Researcher: The target is the B30.2/SPRY domain of rat Ret finger protein-like 4A: EPQLNFILTMDPSMKIFQVNMILDVDTAQNNLIISEDLRSVYHTSQTQDRKKCAERFDPSPCVLGSSRFTSGCHYWEVVVGTSKEWDIGICKESINRQEVVYLSEKKGFWTVGVRNEEVYAASTDPLTVLLVNPRLHRVGIFLDLLEKSVSFWDLGDGSHIYTFLEIPDTEPFRPFFSPANTYPDEEQVISICPVMNPS

The starting binder is: MTRKEKRLLYRRLYIEHLQELIVQDDKKYPELKAKYENLKRIGDAEWWIERQGFFLDQLAENIVETIKELERTKAEYERVAA

In silico complex, binder last:
Amino acid sequence: EPQLNFILTMDPSMKIFQVNMILDVDTAQNNLIISEDLRSVYHTSQTQDRKKCAERFDPSPCVLGSSRFTSGCHYWEVVVGTSKEWDIGICKESINRQEVVYLSEKKGFWTVGVRNEEVYAASTDPLTVLLVNPRLHRVGIFLDLLEKSVSFWDLGDGSHIYTFLEIPDTEPFRPFFSPANTYPDEEQVISICPVMNPS
Amino acid sequence: MTRKEKRLLYRRLYIEHLQELIVQDDKKYPELKAKYENLKRIGDAEWWIERQGFFLDQLAENIVETIKELERTKAEYERVAA
């Protein structure tokens, strides 16, 4: 049967699994600025003077979330706002952070992102081009380790963006964020949404 | 709606979806390639150049695979319609 995932609508019960996470500053590449509340990040040309750390991405402008996921279901929301180029999702704990990051499932990344404000893609091999509402502002990410899937949802209208199936369960997953800025004089912030009513 | 009618509808919707992806890709690939070539000319954010190059290679492969999938789905539509 043909795949009709593009007509699915988000199940609101996914929000029951929302996790309260922050950005892990020790993983942040040195051209990233992280807000005081540890939830927002943007890319800058000015290199930050941070403590040397083996966990830090270099040279790719990437950062991980604080959570490590090994079982169960987990949900988080990311405000991408009007940011023109970014990638978000999950990665394996064991990925090599000290090389240029190439976003693909084979390399341990399960991400959705956008290039040139217009081309949305999932990190399959080869990548999957997505038809996404250009007003995309807020993304829900649902990791289901029981079904071995991670899915991405447009929270503006509840529409489905993409679902990765058959993700491996051999090591922890980490939330992954990569703001990028190819346009001069712009700050392009992406942010983890706080949990409003933790259950 | 009959089982046959449902099978034809789903394949028609999928064909339309694949056609829309191809139209988008044909329009956007040259624009992204031009941006990438300009970044290489300007040239001091090597990580960005490498990521964009990888993305373009992947997009080119995606275009080929989408065209193949469209042709497979059209053939299946005709078989179900018969």

All structures and binding effects here are computed, not measured, and may be mistaken.

Does changing binder Arg11 to Lys reduce binding to the target?

Modeller: No, predicted binding holds. Arg11, in the first helix, forms a salt bridge with target Glu1 and rests on Pro2, whereas lysine only grazes target Gln3. That bridge seems dispensable. The parent sequence, our best so far, changes only for an improvement, so it keeps arginine.

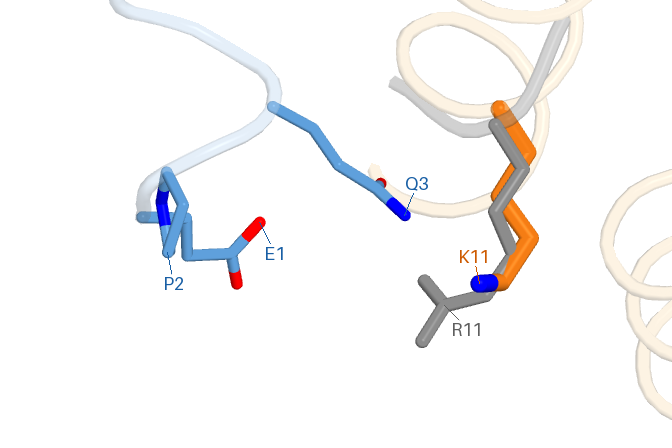
Binder Arg11 to Lys near target Glu1, Pro2 and Gln3, with the old side chain gray, the new one orange and target residues blue. Only one of the repeated predictions is pictured each time, with dashes for its possible hydrogen bonds; only those that persist from model to model count as bonds in the text.

Researcher: In which direction does Phe54 to Tyr push binding?

Modeller: Nowhere; the prediction stays put. Either ring at this second-helix position lies against target Tyr102, and the added hydroxyl finds no new partner.

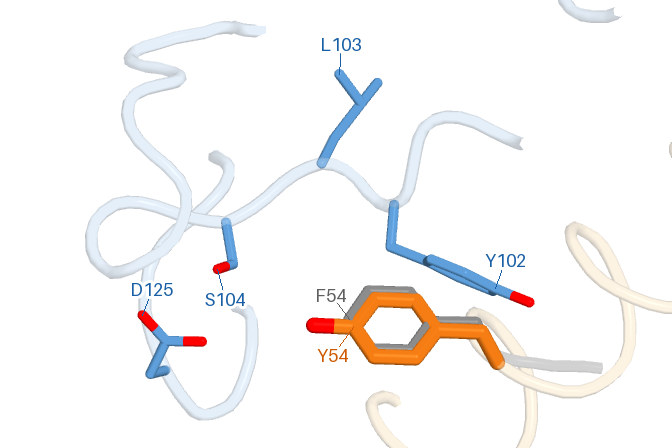
Binder Phe54 to Tyr beside target Tyr102, Leu103, Ser104 and Asp125.

Researcher: Is complex formation favoured or disfavoured by Phe55 to Ala?

Modeller: Strongly disfavoured in the prediction. Phe55 reaches from the second helix to target Arg115, Val119, Ala121 and Leu127. With alanine no reliable bound arrangement emerges, probably because a methyl group cannot cover this largely hydrophobic patch.

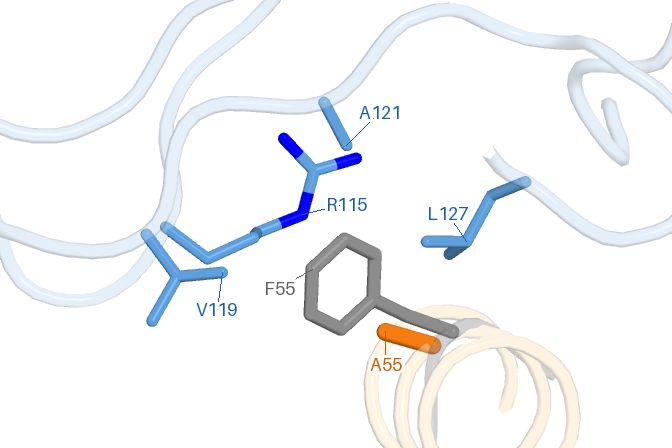
Binder Phe55 to Ala, overlaid on the parent's pose, with target Arg115, Val119, Ala121 and Leu127.

Researcher: Evaluate Phe55 to Asp: better binder, worse binder, or equivalent?

Modeller: A far worse predicted binder, again with no dependable placement. Although target Arg115 is nearby, aspartate presumably suffers both from losing the ring and from bringing charge among nonpolar side chains. Phe55 stays.

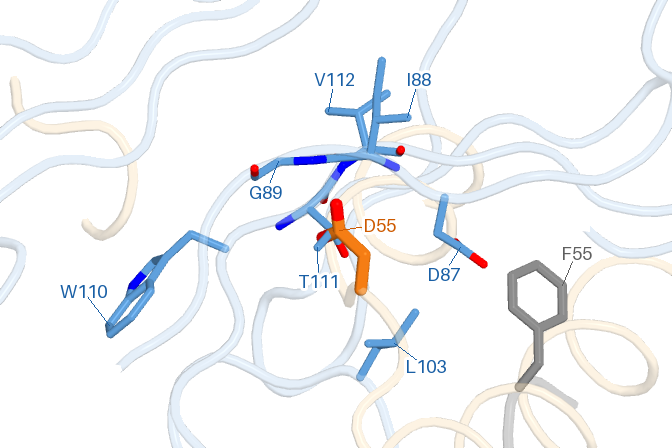
Binder Phe55 to Asp, overlaid on the parent's pose, with target residues including Asp87, Leu103 and Trp110.

Researcher: What does Lys28 to Asn do to binding?

Modeller: It greatly strengthens predicted binding. This first-helix position keeps its contact with target Val119 but gives up a salt bridge to Glu118. Binder Lys27 takes over that bridge, while binder Arg51 gains one with target Glu85. The shorter side chain may let the surrounding interface settle more comfortably. This candidate becomes the parent sequence.

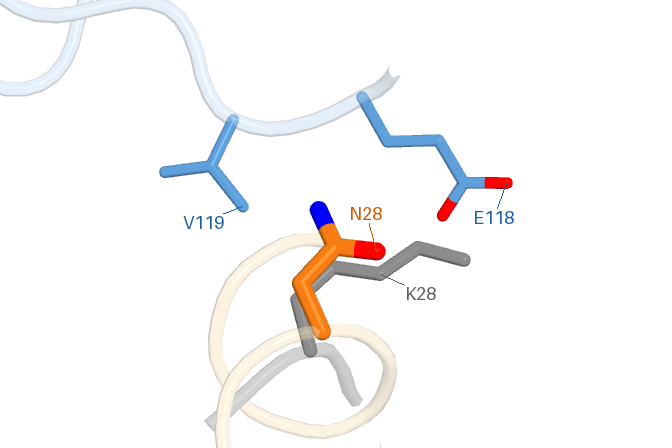
Binder Lys28 to Asn beside target Glu118 and Val119.

Researcher: Does Gln58 to Asn reduce binding?

Modeller: Yes, modelled binding falls. Gln58, in the second helix, hydrogen-bonds to the backbone of target Thr124 and touches Pro126 and Leu127. Asparagine bonds to the Leu127 backbone instead and loses Pro126, and binder Arg51 loses its bridge to target Glu85. Glutamine's extra reach appears useful, and it stays.

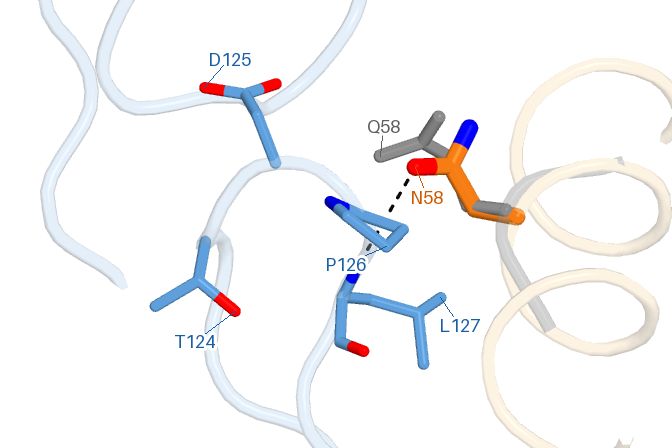
Binder Gln58 to Asn along target Thr124, Asp125, Pro126 and Leu127.

Researcher: Which way does Leu59 to Thr push binding?

Modeller: Sharply downward in the prediction. Leu59, in the second helix, sits against target Leu127, and the threonine candidate cannot be placed with confidence. A smaller, polar residue that is less suited to helices probably cannot maintain this hydrophobic contact.

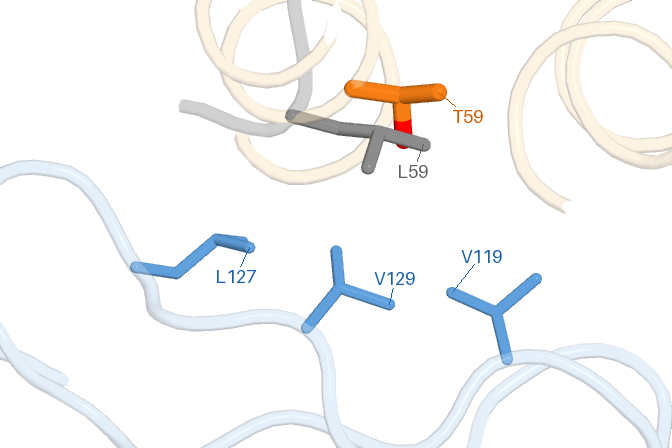
Binder Leu59 to Thr, overlaid on the parent's pose, with target Val119, Leu127 and Val129.

Researcher: Does Leu21 to Tyr favour or disfavour the complex?

Modeller: It is predicted to disfavour it heavily. Leu21, in the first helix, nestles against target Val129 and Leu131. Tyrosine keeps both, adds Leu130 and hydrogen-bonds to the Val129 backbone. These contacts don't explain the drop, though the larger ring may fit awkwardly. Leucine stays.

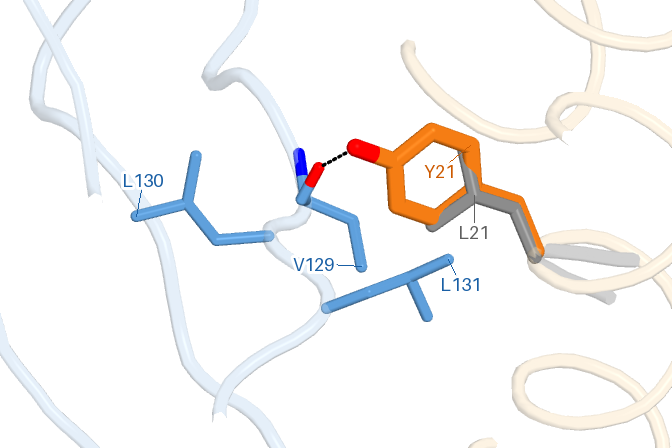
Binder Leu21 to Tyr against target Val129, Leu130 and Leu131.

Researcher: Evaluate Leu21 to Trp together with Arg51 to Leu: better, worse, or equivalent?

Modeller: Far worse, as computed, with no trustworthy bound structure. Tryptophan may crowd target Val129 and Leu131. In the second helix, leucine cannot reproduce Arg51's salt bridge to target Glu85 or its hydrogen bond to Ser178. Either substitution, or both, could be responsible, and neither is kept.

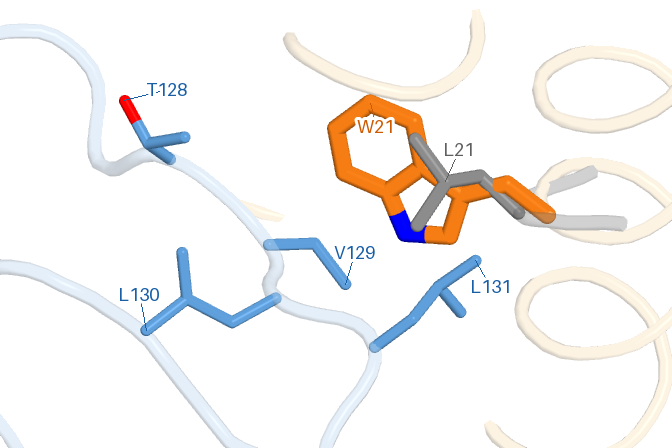
Binder Leu21 to Trp, overlaid on the parent's pose, with target Thr128 through Leu131.

Researcher: What does Glu50 to Trp do to binding?

Modeller: It weakens predicted binding. Both residues lean from the second helix onto target Val100 and Tyr102, but tryptophan loses the hydrogen bond to Tyr102. Binder Gln52 also loses its bond to target Arg115, so the bulk may disturb neighbouring interactions.

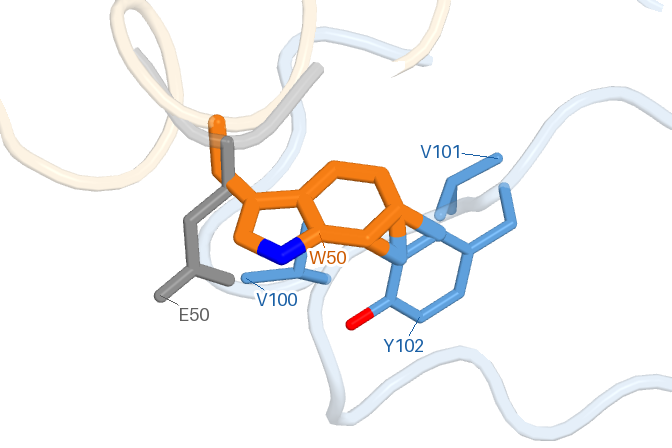
Binder Glu50 to Trp beside target Val100, Val101 and Tyr102.

Researcher: Does Glu50 to His reduce binding?

Modeller: No, binding is expected to hold. Histidine still touches target Tyr102, without the hydrogen bond or the Val100 contact. That suggests the missing bond alone does not account for tryptophan's result. The parent sequence is unchanged.

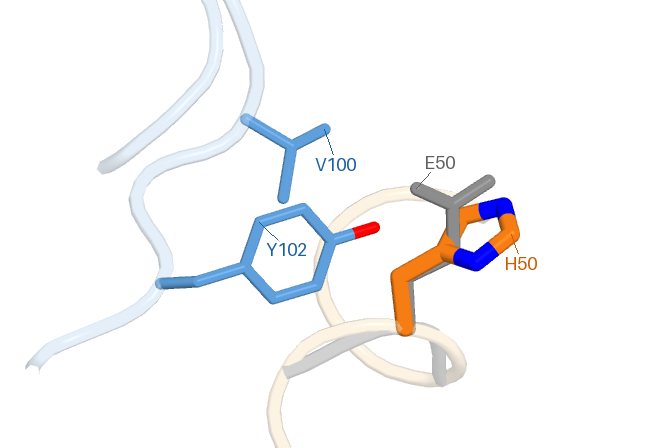
Binder Glu50 to His beside target Val100 and Tyr102.

Researcher: In which direction do Arg3 to Glu and Glu50 to Lys together push binding?

Modeller: Upward, by prediction. Position 3, in the first helix, has no lasting target contact before or after. Lys50 lies against target Val100 and Tyr102 without glutamate's hydrogen bond. Its flexible hydrocarbon stem may suit that surface, but neither substitution can be credited separately. Both enter the parent sequence.

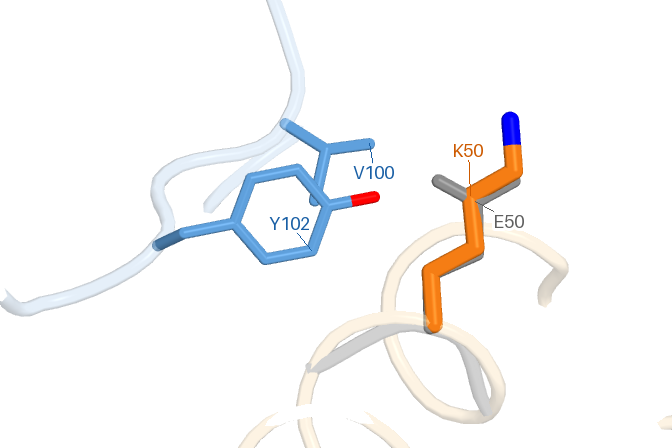
Binder Glu50 to Lys beside target Val100 and Tyr102.

Researcher: Is complex formation favoured or disfavoured by Trp48 to Asn?

Modeller: Favoured, as modelled. In the parent sequence this second-helix tryptophan contacts target Asn181 and Tyr183, while asparagine merely brushes Thr182. Binder Gln52 gains a hydrogen bond to target Glu85, though Arg51 loses its bond to target Ser178. Removing bulk may let neighbours fit better. Asn48 is carried forward.

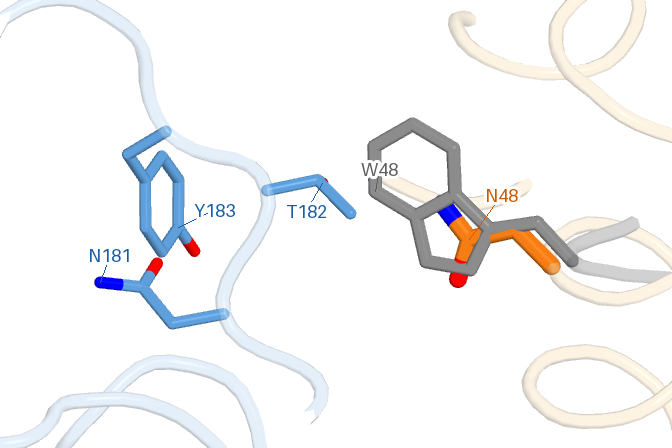
Binder Trp48 to Asn near target Asn181, Thr182 and Tyr183.

Researcher: Is the candidate with Glu20 to Arg better, worse, or equivalent?

Modeller: Equivalent in the prediction. Either side chain touches target Leu131 from the first helix, so the sign of the charge seems unimportant here. Glu20 stays.

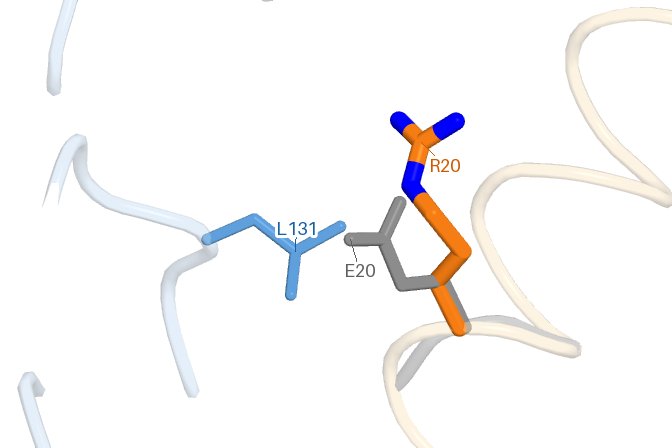
Binder Glu20 to Arg beside target Leu131.

Researcher: What does pairing Leu21 to Tyr with Phe54 to Ile do?

Modeller: It weakens computed binding. Tyr21 again adds target Leu130 and a bond to the Val129 backbone, and Ile54 keeps the contact with target Tyr102. However, binder His17 loses target Leu131, and binder Lys50 loses target Tyr102. Tyrosine's earlier result makes it the suspect, but isoleucine's share is unknown. Neither is kept.

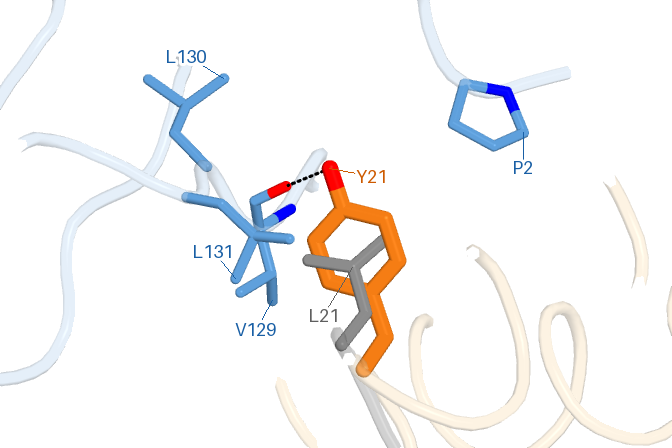
Binder Leu21 to Tyr with target Pro2, Val129, Leu130 and Leu131.

Researcher: Do Lys35 to Met and Gln52 to Asp together reduce binding?

Modeller: Yes, the predicted loss is large, and no convincing complex emerges. Lys35, in the first helix, forms a salt bridge with target Glu85 and a hydrogen bond with Tyr183. Gln52, in the second, also bonds to Glu85. The pair removes these partners and could put a repelling charge near that glutamate, though the effects cannot be separated.

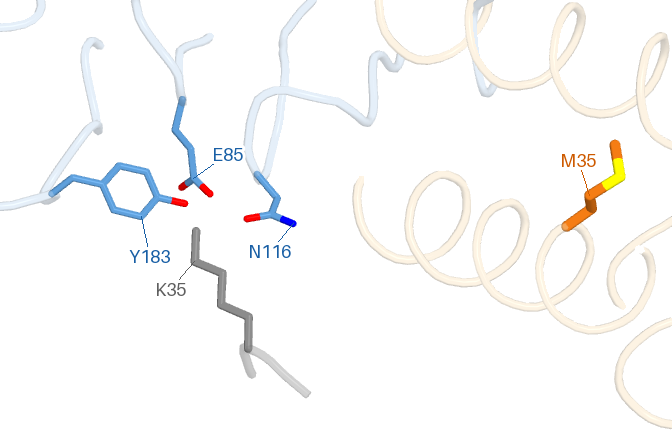
Binder Lys35 to Met, overlaid on the parent's pose, with target Glu85, Asn116 and Tyr183.

Researcher: Which way do Arg11 to Leu and Phe54 to Asp push binding?

Modeller: Neither way; predicted binding is about level. Leu11 lets go of target Glu1, but binder Arg7 picks up the salt bridge, perhaps compensating. Asp54 still touches target Tyr102, suggesting that a ring is optional there. The parent sequence stands.

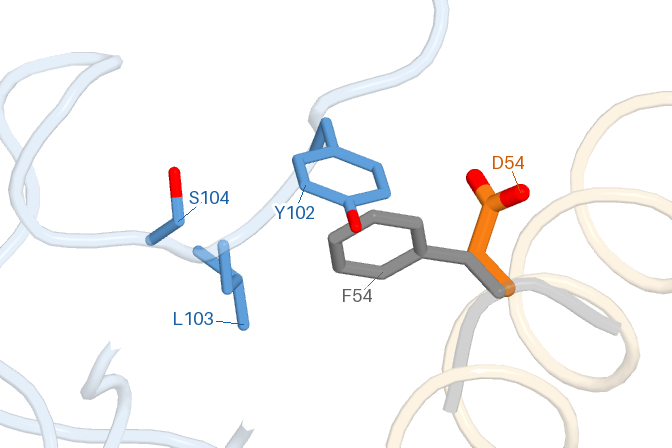
Binder Phe54 to Asp beside target Tyr102, Leu103 and Ser104.

Researcher: Is the complex favoured or disfavoured by Glu31 to Arg?

Modeller: Neither, according to the prediction. Glu31, in the first helix, sits near the like-charged target Glu118, and arginine turns that into a salt bridge. But binder Lys27 loses its own bridge to Glu118, so the exchange may simply cancel out. Glu31 stays.

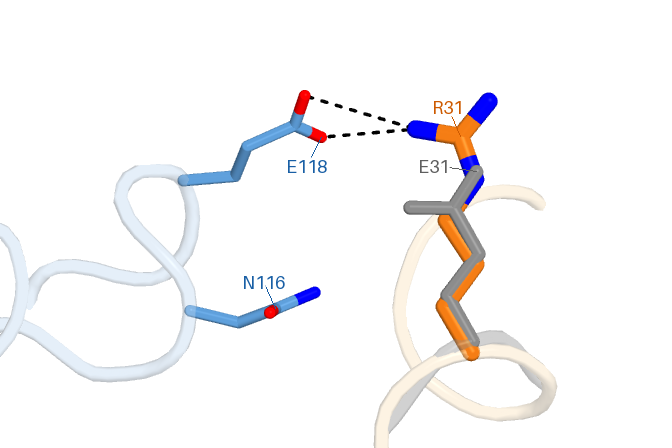
Binder Glu31 to Arg near target Asn116 and Glu118.

Researcher: Which candidate is best overall?

Modeller: The one combining Arg3 to Glu, Lys28 to Asn, Trp48 to Asn and Glu50 to Lys. It has a confidently modelled interface and is predicted to bind far better than the start: MTEKEKRLLYRRLYIEHLQELIVQDDKNYPELKAKYENLKRIGDAEWNIKRQGFFLDQLAENIVETIKELERTKAEYERVAA

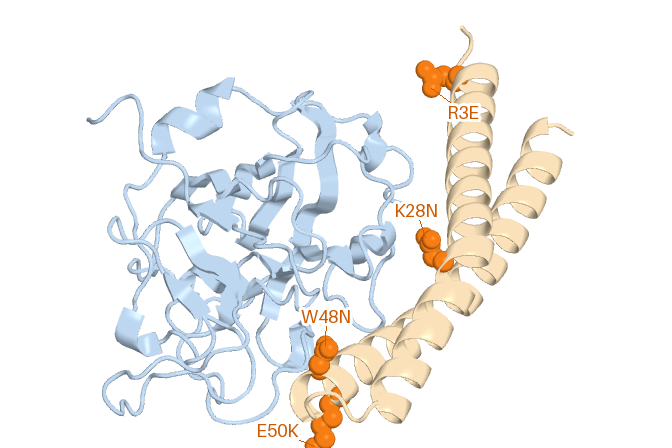
The whole final complex, with the target pale blue, the binder pale orange and side chains that differ from the start as orange spheres.

Researcher: What does this target want from a binder?

Modeller: The predictions favour a closely fitted hydrophobic centre, with binder Phe55 and Leu59 around target Leu127, and binder Leu21 against target Val129 and Leu131. Beside it, they prefer glutamine at binder position 58, long enough to reach target Pro126. They also appear to favour positive or hydrogen-bonding partners for target Glu85, supplied by binder Lys35, Arg51 and Gln52, although that evidence comes from paired substitutions.

Small, neutral asparagine is preferred at binder positions 28 and 48, and Lys50 is favoured in combination with Glu3. Positions 11, 20, 31 and 54 look more tolerant. The predictions argue against small or polar replacements at 55 and 59, large aromatics at 21, and tryptophan at 50.